The target is a peptidase M20 dimerisation domain-containing protein from the Terrabacteria group, and the sequence used may represent a single domain of it. The site comprises two strands, their adjoining loops and the surrounding helices.

Target sequence: MPARADQEALTGPGCFDMKAGLVIAFHALARLTDLAGITLLVTGDEEPGSTTSRALIEDEARASVAALVLEAAGPEGALKIARKGVSRYEIAVHGRASHAGLDPEQGVNATLELAHQVQAVALLGDAGAGTTVTPTRTTSGTTTNTVPAQGSFSVDVRALSAAEQDRVHAGMLGLVPRIDGARVVVDGGINRSPLAADSSAELFRRAQRVADRLALAPLTGISVGGASDGNFTAGVGTPTLDGLGAVGGGAHAAHEHVLIAELEPRARLLAGLIEDIRSAPLGRPDPMAGTMTAPAPTTASAR

Starting minibinder, 76 residues: MSKEEKEKIKEKMKIFLLGKDNDISEEDLKELAKEIKNIPKEVFKEVIKEINKKLKYAKLKFKEKKGKILLLIVLP

The predicted pose of the binder on its target:
Amino acid sequence: MPARADQEALTGPGCFDMKAGLVIAFHALARLTDLAGITLLVTGDEEPGSTTSRALIEDEARASVAALVLEAAGPEGALKIARKGVSRYEIAVHGRASHAGLDPEQGVNATLELAHQVQAVALLGDAGAGTTVTPTRTTSGTTTNTVPAQGSFSVDVRALSAAEQDRVHAGMLGLVPRIDGARVVVDGGINRSPLAADSSAELFRRAQRVADRLALAPLTGISVGGASDGNFTAGVGTPTLDGLGAVGGGAHAAHEHVLIAELEPRARLLAGLIEDIRSAPLGRPDPMAGTMTAPAPTTASAR
Amino acid sequence: MSKEEKEKIKEKMKIFLLGKDNDISEEDLKELAKEIKNIPKEVFKEVIKEINKKLKYAKLKFKEKKGKILLLIVLP
């Protein structure tokens, strides 16, 4: 049921969130008397193998004192004040093949080592810190009568802080084989820095004051596990506030909808926040704080 | 809305969203904002679909000023 039972709503996957974001942006801009210094960037999903949008987003963010992300709001219009960062790993395990019936002792079982490493990796998670470490796709072995020489698995890591990304990364680099003669190779690392709560904190406080001044509903904030382009803007050190777009529900589902009555309040909020930033500019954080460069490839022989 | 009016609005939105820096005035932006407030949602969907097809991003940059603010919208 919508947040208000009698509210008019727009429905449809994804397209309405985009329209609502543009409506909010243009109506906010139309309320301003001076548009100098504003850049509106509309980005799409990356094509396979392309990083062009990321570089553009990061360059524009470096040139800006604030990034305001018009992704859909959370429940009841909550702003998205934190998003987890993403790390991705590919872990390879090497053993030695032998005939499982004739010469099993001559082998080093990569499937057994893989099982050890999958469990060790999963233990790097920390529910209290909001860190998830998820082994996902796995492959191992060749034939049913061969002690397997090779296996591998993929890992998805979500973390709320750069410190948690670094802790997990160190844990990944510290993996050691459990079976004598096996080798473990770790590839990958940090893919997206978090949108850390401290990156959005001042913008969120300002948005709350603007909402109060305009007699809008009080704003709440939520942390979400999914990443957005706001991870990139926060990752280069630009204060970032997300969730300033459409108010609705059912994100990514067939019942996704936008509450039309909330479009004008969101445009008023956005325009007011822009004016607030212009009248009392934010300090710009060090762009290198809380970010990591791509990790060096790990070598198989060192492990 | 007539077919001709729909096509005129579609062209304005495409020029606006796909235009380069300095191609669009503040007055044109304010006029476009009024027009998209009343645009049928199916016309708007058609324009966005065409933009996604031709370009992975659209950038609208106003006159340079200290203390720049970036607005981000993610296409579906």

All structures and changes in binding described here come from computational prediction, and none is measured experimentally.

In the starting design, both binder strands form backbone hydrogen bonds along target Gly37 to Gly44, and the second also pairs with target Val65 to Leu70. The binder's helices rest against the target's helical stretch from Cys15 to Ala30. Each step changes binder residues in the best design so far and is compared with that design.

Step 1 combines p.Leu60Phe in the first strand with p.Leu70Phe in the second, and predicted affinity is essentially unchanged. Both positions keep their backbone hydrogen bonds. Phe60 adds packing against target Leu40, and Phe70 additionally reaches target Ile57 and Thr233. The extra contact brings no net benefit, so the starting design is retained.

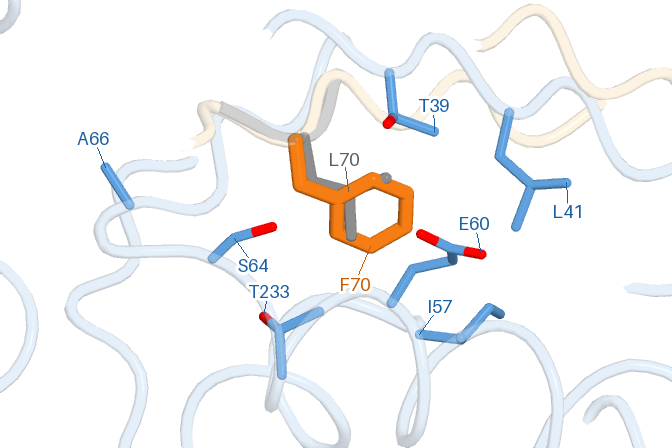
The p.Leu70Phe change, with the old side chain in gray, the new one in orange and target residues, including Ile57, Glu60 and Thr233, in blue. Dashes in these pictures mark polar contacts in a single prediction; a bond that most other predictions lack is treated as absent in the text.

Step 2 introduces p.Glu26Val in the second helix and p.Lys68Val in the loop before the second strand; the modelled interaction gets weaker. Glu26 originally hydrogen-bonds to the backbone of target Leu35, while Lys68 lies against target Gly37, Ala63 and Ser64. The variant cannot be placed reliably and is dropped. Valine may suit these loop contacts poorly, but neither change is tested alone.

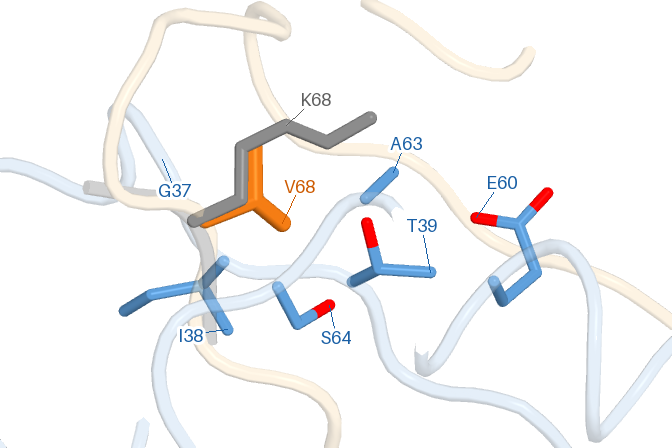
Binder p.Lys68Val beside target Gly37, Ala63 and Ser64.

With p.Leu70Ser in step 3, predicted affinity decreases. Leu70 sits among target Thr39, Leu41, Glu60, Ala61 and Ala67. No dependable binding mode emerges for the variant, but the small, polar serine probably fails to cover this largely nonpolar patch. Leucine stays.

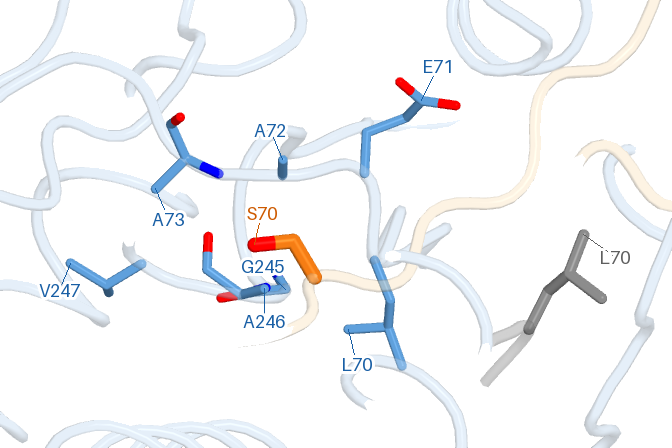
Binder p.Leu70Ser, superimposed on the earlier design's pose, with target Leu70, Glu71 and Ala72.

Step 4 makes p.Leu71Tyr in the second strand, and the modelled interface deteriorates. Leu71 occupies a hydrophobic pocket formed by target Ile38, Leu40, Leu68 and Ile274. The variant's placement is uncertain, although a larger ring bearing a hydroxyl plausibly fits this pocket poorly. The change is discarded.

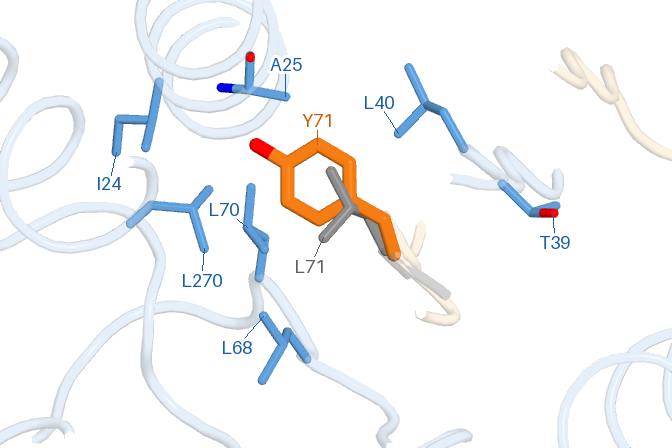
Binder p.Leu71Tyr among target Leu40, Leu68 and Leu270.

Step 5 tests p.Leu60Phe alone, and predicted affinity is lower. Leu60 pairs through its backbone with target Leu40, and the variant yields no trustworthy pose for comparison. Because the same change is tolerated in step 1, Phe70 may compensate there for a cost of the bulkier Phe60. Leu60 is retained.

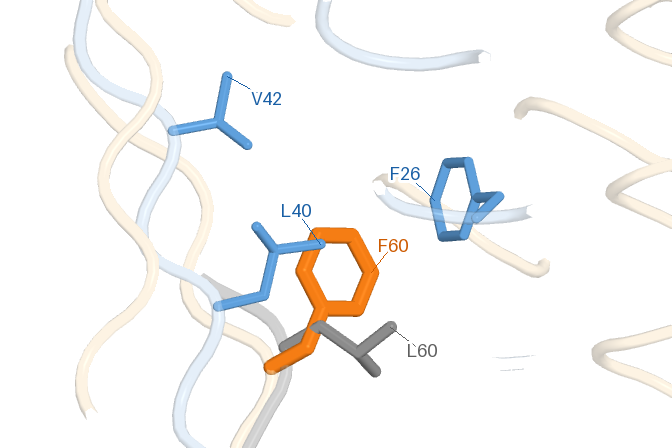
Binder p.Leu60Phe near target Phe26, Leu40 and Val42.

In step 6, p.Lys59Arg in the first strand increases predicted affinity. Arginine preserves the salt bridge to target Glu60 and the contact with target Thr39, though not that with Leu41 in this model. Elsewhere, binder Lys61 gains its own salt bridge to Glu60, and binder Leu75 loses packing against target Thr43. Fuller charge pairing around the glutamate may explain the gain. This variant becomes the best design so far.

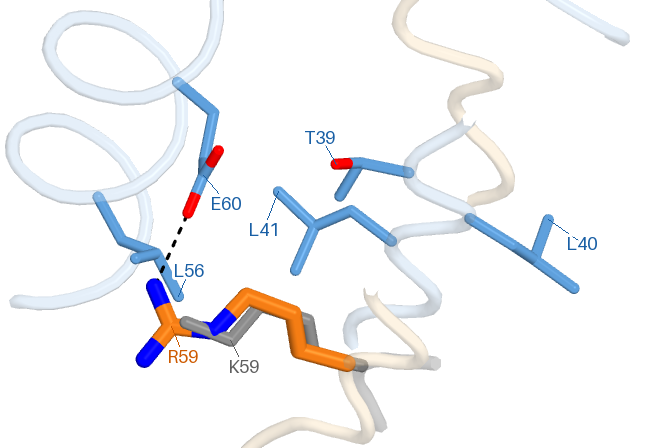
Binder p.Lys59Arg with target Thr39, Leu41 and Glu60.

Step 7 pairs p.Lys41Glu with p.Ile51Phe, both in the third helix, and the modelled interaction gets stronger. Position 41 only grazes the target with either charge. Ile51 has no consistent partner, whereas Phe51 lies against target Val42, Thr43 and Gly44. This new aromatic packing is the likelier cause, although it is not isolated. Both changes are carried forward.

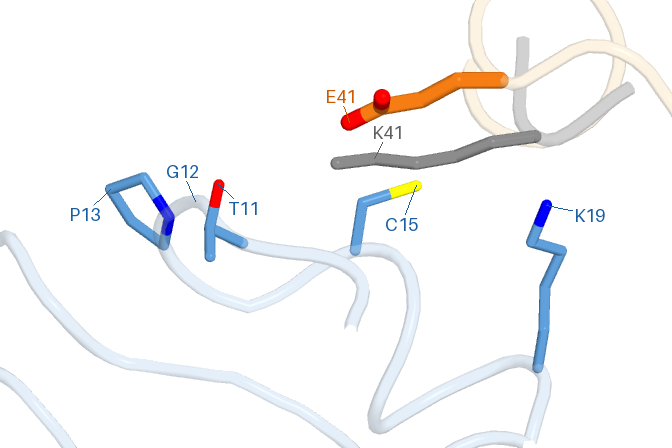
Binder p.Lys41Glu near target Cys15 and Lys19.

Step 8 applies p.Leu32Phe in the second helix, p.Phe44Met in the third and p.Ile69Val in the second strand; predicted affinity stays about level. Position 32 still touches target Phe26. Met44 keeps target Lys19 and Leu22 but loses Cys15 and Met18, and Val69 no longer reaches target Ile274. New contacts, including a backbone hydrogen bond between binder Lys37 and target Lys19, may offset these losses. The set is not adopted.

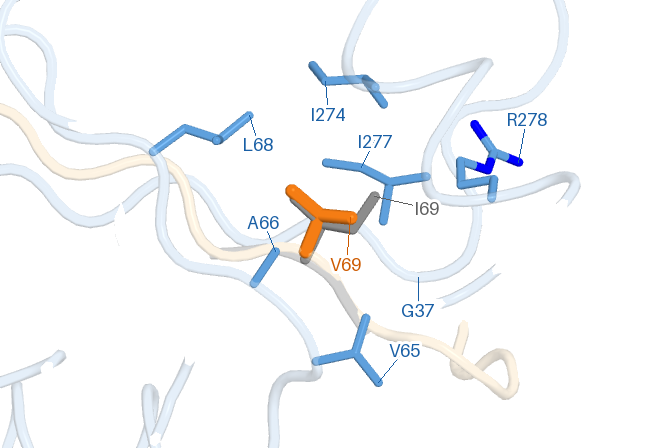
Binder p.Ile69Val beside target Leu68, Ile274 and Ile277.

In step 9, p.Lys56Gln, in the loop before the first strand, leaves predicted affinity much the same. Lys56 forms a backbone hydrogen bond with target Gly44, while glutamine only brushes target Thr43 and Gly44. This suggests that the bond contributes little. Lys56 remains.

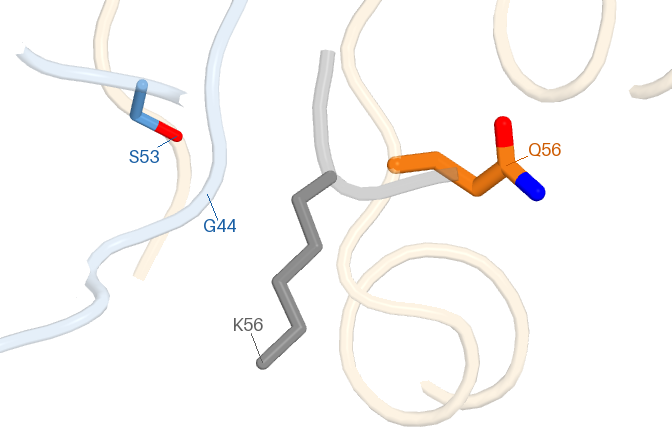
Binder p.Lys56Gln with target Gly44 and Ser53.

Step 10 combines p.Glu31Tyr in the second helix, the reversion p.Arg59Lys and p.Leu72Glu in the second strand. Predicted affinity decreases sharply, and the variant has no reliable placement. Beforehand, Glu31 makes no lasting contact, Arg59 pairs with target Glu60, and Leu72 sits against target Leu41, Ile57, Val69 and Asp229. A carboxylate among hydrophobic residues and next to an aspartate is a plausible main cause, with the loss of arginine perhaps adding to it. None of the changes is kept.

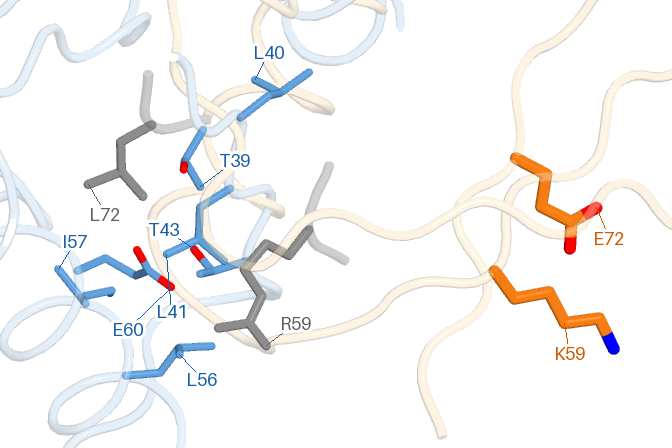
Binder p.Leu72Glu and p.Arg59Lys, superimposed on the earlier design's pose, with target Leu41, Ile57 and Glu60.

Step 11 introduces p.Leu29Val in the second helix with p.Leu72Met and p.Ile73Val in the second strand, and the modelled interface improves. Val29 maintains contact with target Phe26 and Leu29. Met72 exchanges target Leu41 for Thr233, while Val73 gives up target Leu40 and Val42 and gains Gly21. Both retain their backbone hydrogen bonds. A flexible methionine beside a smaller valine may let the strand settle more comfortably, but the individual contributions are unresolved. All three enter the best design so far.

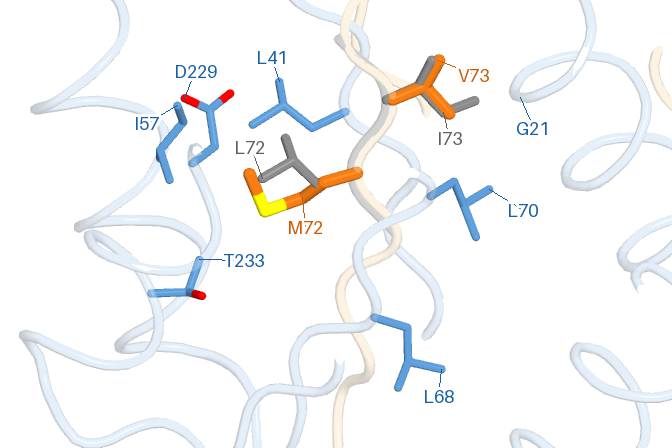
Binder p.Ile73Val and p.Leu72Met among target Gly21, Ile57, Asp229 and Thr233.

Step 12 makes p.Leu32Phe and p.Lys37Leu in the second helix, together with p.Lys68Glu; predicted affinity is higher. Phe32 stays against target Phe26. Leu37 keeps target Val23 and the backbone bond to Lys19 but loses Phe16, and Glu68 adds contact with target Gly37. Binder Lys61 also gains a hydrogen bond to target Thr39, while some helix packing is lost. These mixed shifts do not clearly explain the result. The set is carried forward.

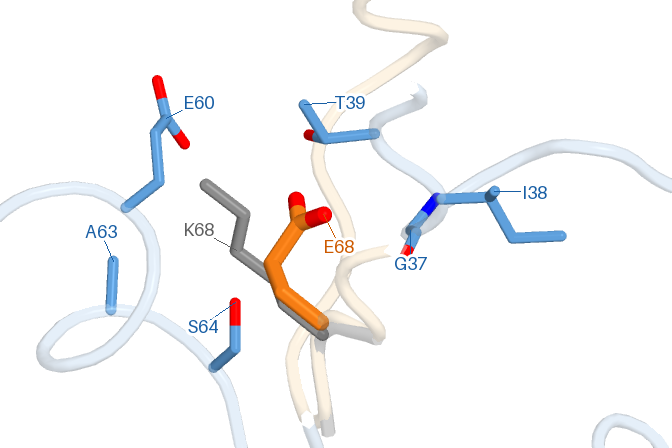
Binder p.Lys68Glu near target Gly37, Glu60 and Ser64.

With p.Leu60Ser, p.Glu68Lys and p.Leu71Ile in step 13, the modelled interaction gets much weaker. Leu60 had covered target Phe26 and Leu40, Glu68 had touched target Gly37 and Ser64, and Leu71 had filled its hydrophobic pocket. The new contacts cannot be assigned with confidence. Serine probably removes nonpolar packing, and the branching of isoleucine may fit the pocket less well, though neither effect is isolated. The variant is set aside.

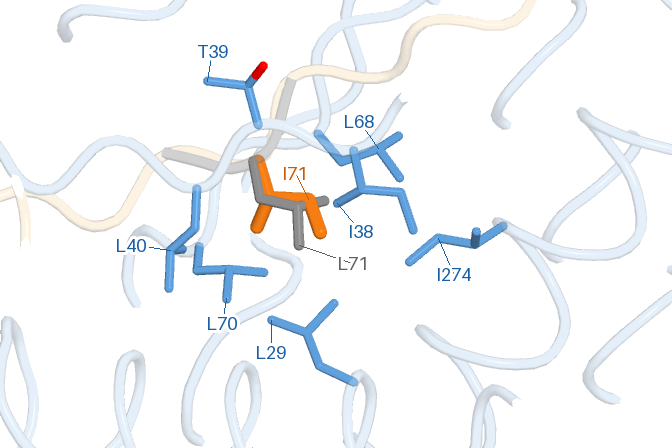
Binder p.Leu71Ile among target Ile38, Leu40, Leu68 and Ile274.

Step 14 combines p.Phe32Leu, p.Glu68Lys and p.Val73Gln, and the modelled interface deteriorates. Leu32 still meets target Phe26, and Lys68 adds target Ala63. Gln73 preserves the backbone pairing but loses target Leu70, and binder Lys61 loses its hydrogen bond to target Thr39. A polar amide in the nonpolar surroundings of position 73 is a reasonable suspect, although the reversions may contribute. These changes are not retained.

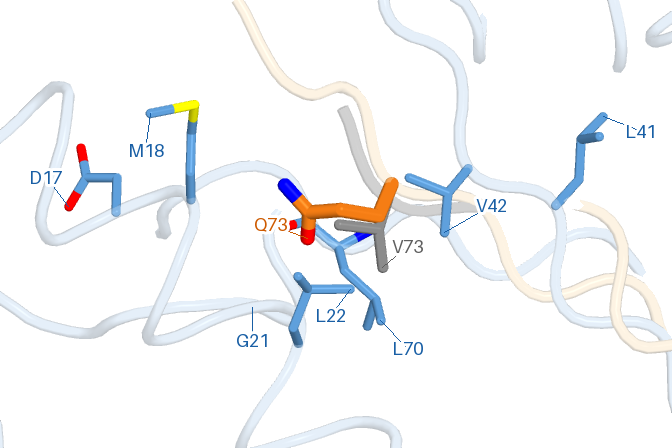
Binder p.Val73Gln with target Gly21, Leu22 and Leu70.

Step 15 changes three loop positions through p.Leu55Arg, p.Glu68Lys and p.Pro76Ser, and predicted affinity increases. Neither residue at position 55 engages the target steadily. Lys68 keeps the backbone bond to target Val65 but loses Ser64, and the terminal Ser76 contacts target Asp45 where proline touched Met18. Binder Ile36 also regains target Phe26. The contacts single out no cause, but the result suggests that Lys68 alone does not account for the losses in steps 13 and 14. All three changes are kept.

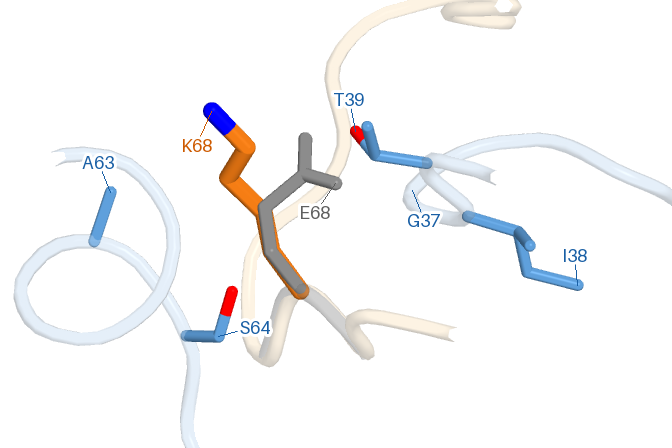
Binder p.Glu68Lys beside target Gly37, Ala63 and Ser64.

The step 15 variant is the best design overall, with far higher predicted affinity than the start and a confidently modelled interface. It carries p.Leu29Val, p.Leu32Phe, p.Lys37Leu, p.Lys41Glu, p.Ile51Phe, p.Leu55Arg, p.Lys59Arg, p.Leu72Met, p.Ile73Val and p.Pro76Ser.

Final sequence: MSKEEKEKIKEKMKIFLLGKDNDISEEDVKEFAKEILNIPEEVFKEVIKEFNKKRKYARLKFKEKKGKILLMVVLS

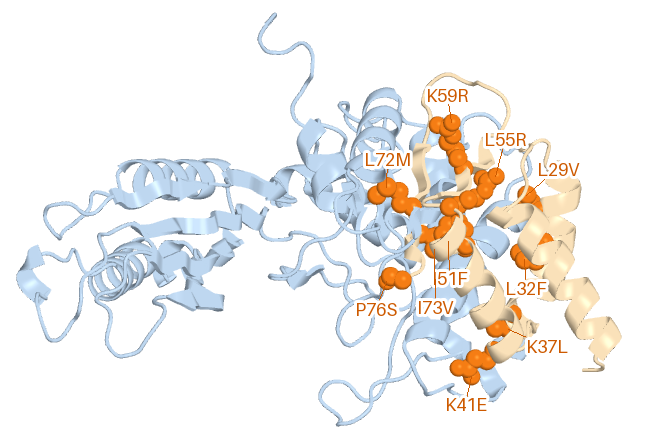
The whole final complex, with the target in pale blue, the binder in pale orange and side chains that differ from the start as orange spheres.

For this target, the predictions favor a binder whose residues 69 to 73 hydrogen-bond to both target strands and present nonpolar side chains. Leucine suits binder positions 70 and 71, and methionine at 72 with valine at 73 belongs to the best combination tried. On the binder's first strand, they favor leucine at 60 and arginine at 59, which joins Lys61 in pairing with target Glu60. The preferred helices cover target Leu22, Val23 and Phe26 with hydrophobic residues at 29, 32, 36, 37 and 44, and place phenylalanine at 51 over target Val42 to Gly44, although the support for these comes from contacts and grouped changes.

Binder position 56 tolerates glutamine, and position 68 accepts either lysine or glutamate. Single changes argue against serine at 70, tyrosine at 71 and an unaccompanied phenylalanine at 60. Grouped changes suggest that polar or charged side chains at 60, 72 and 73 are also best avoided, particularly an acid next to target Asp229.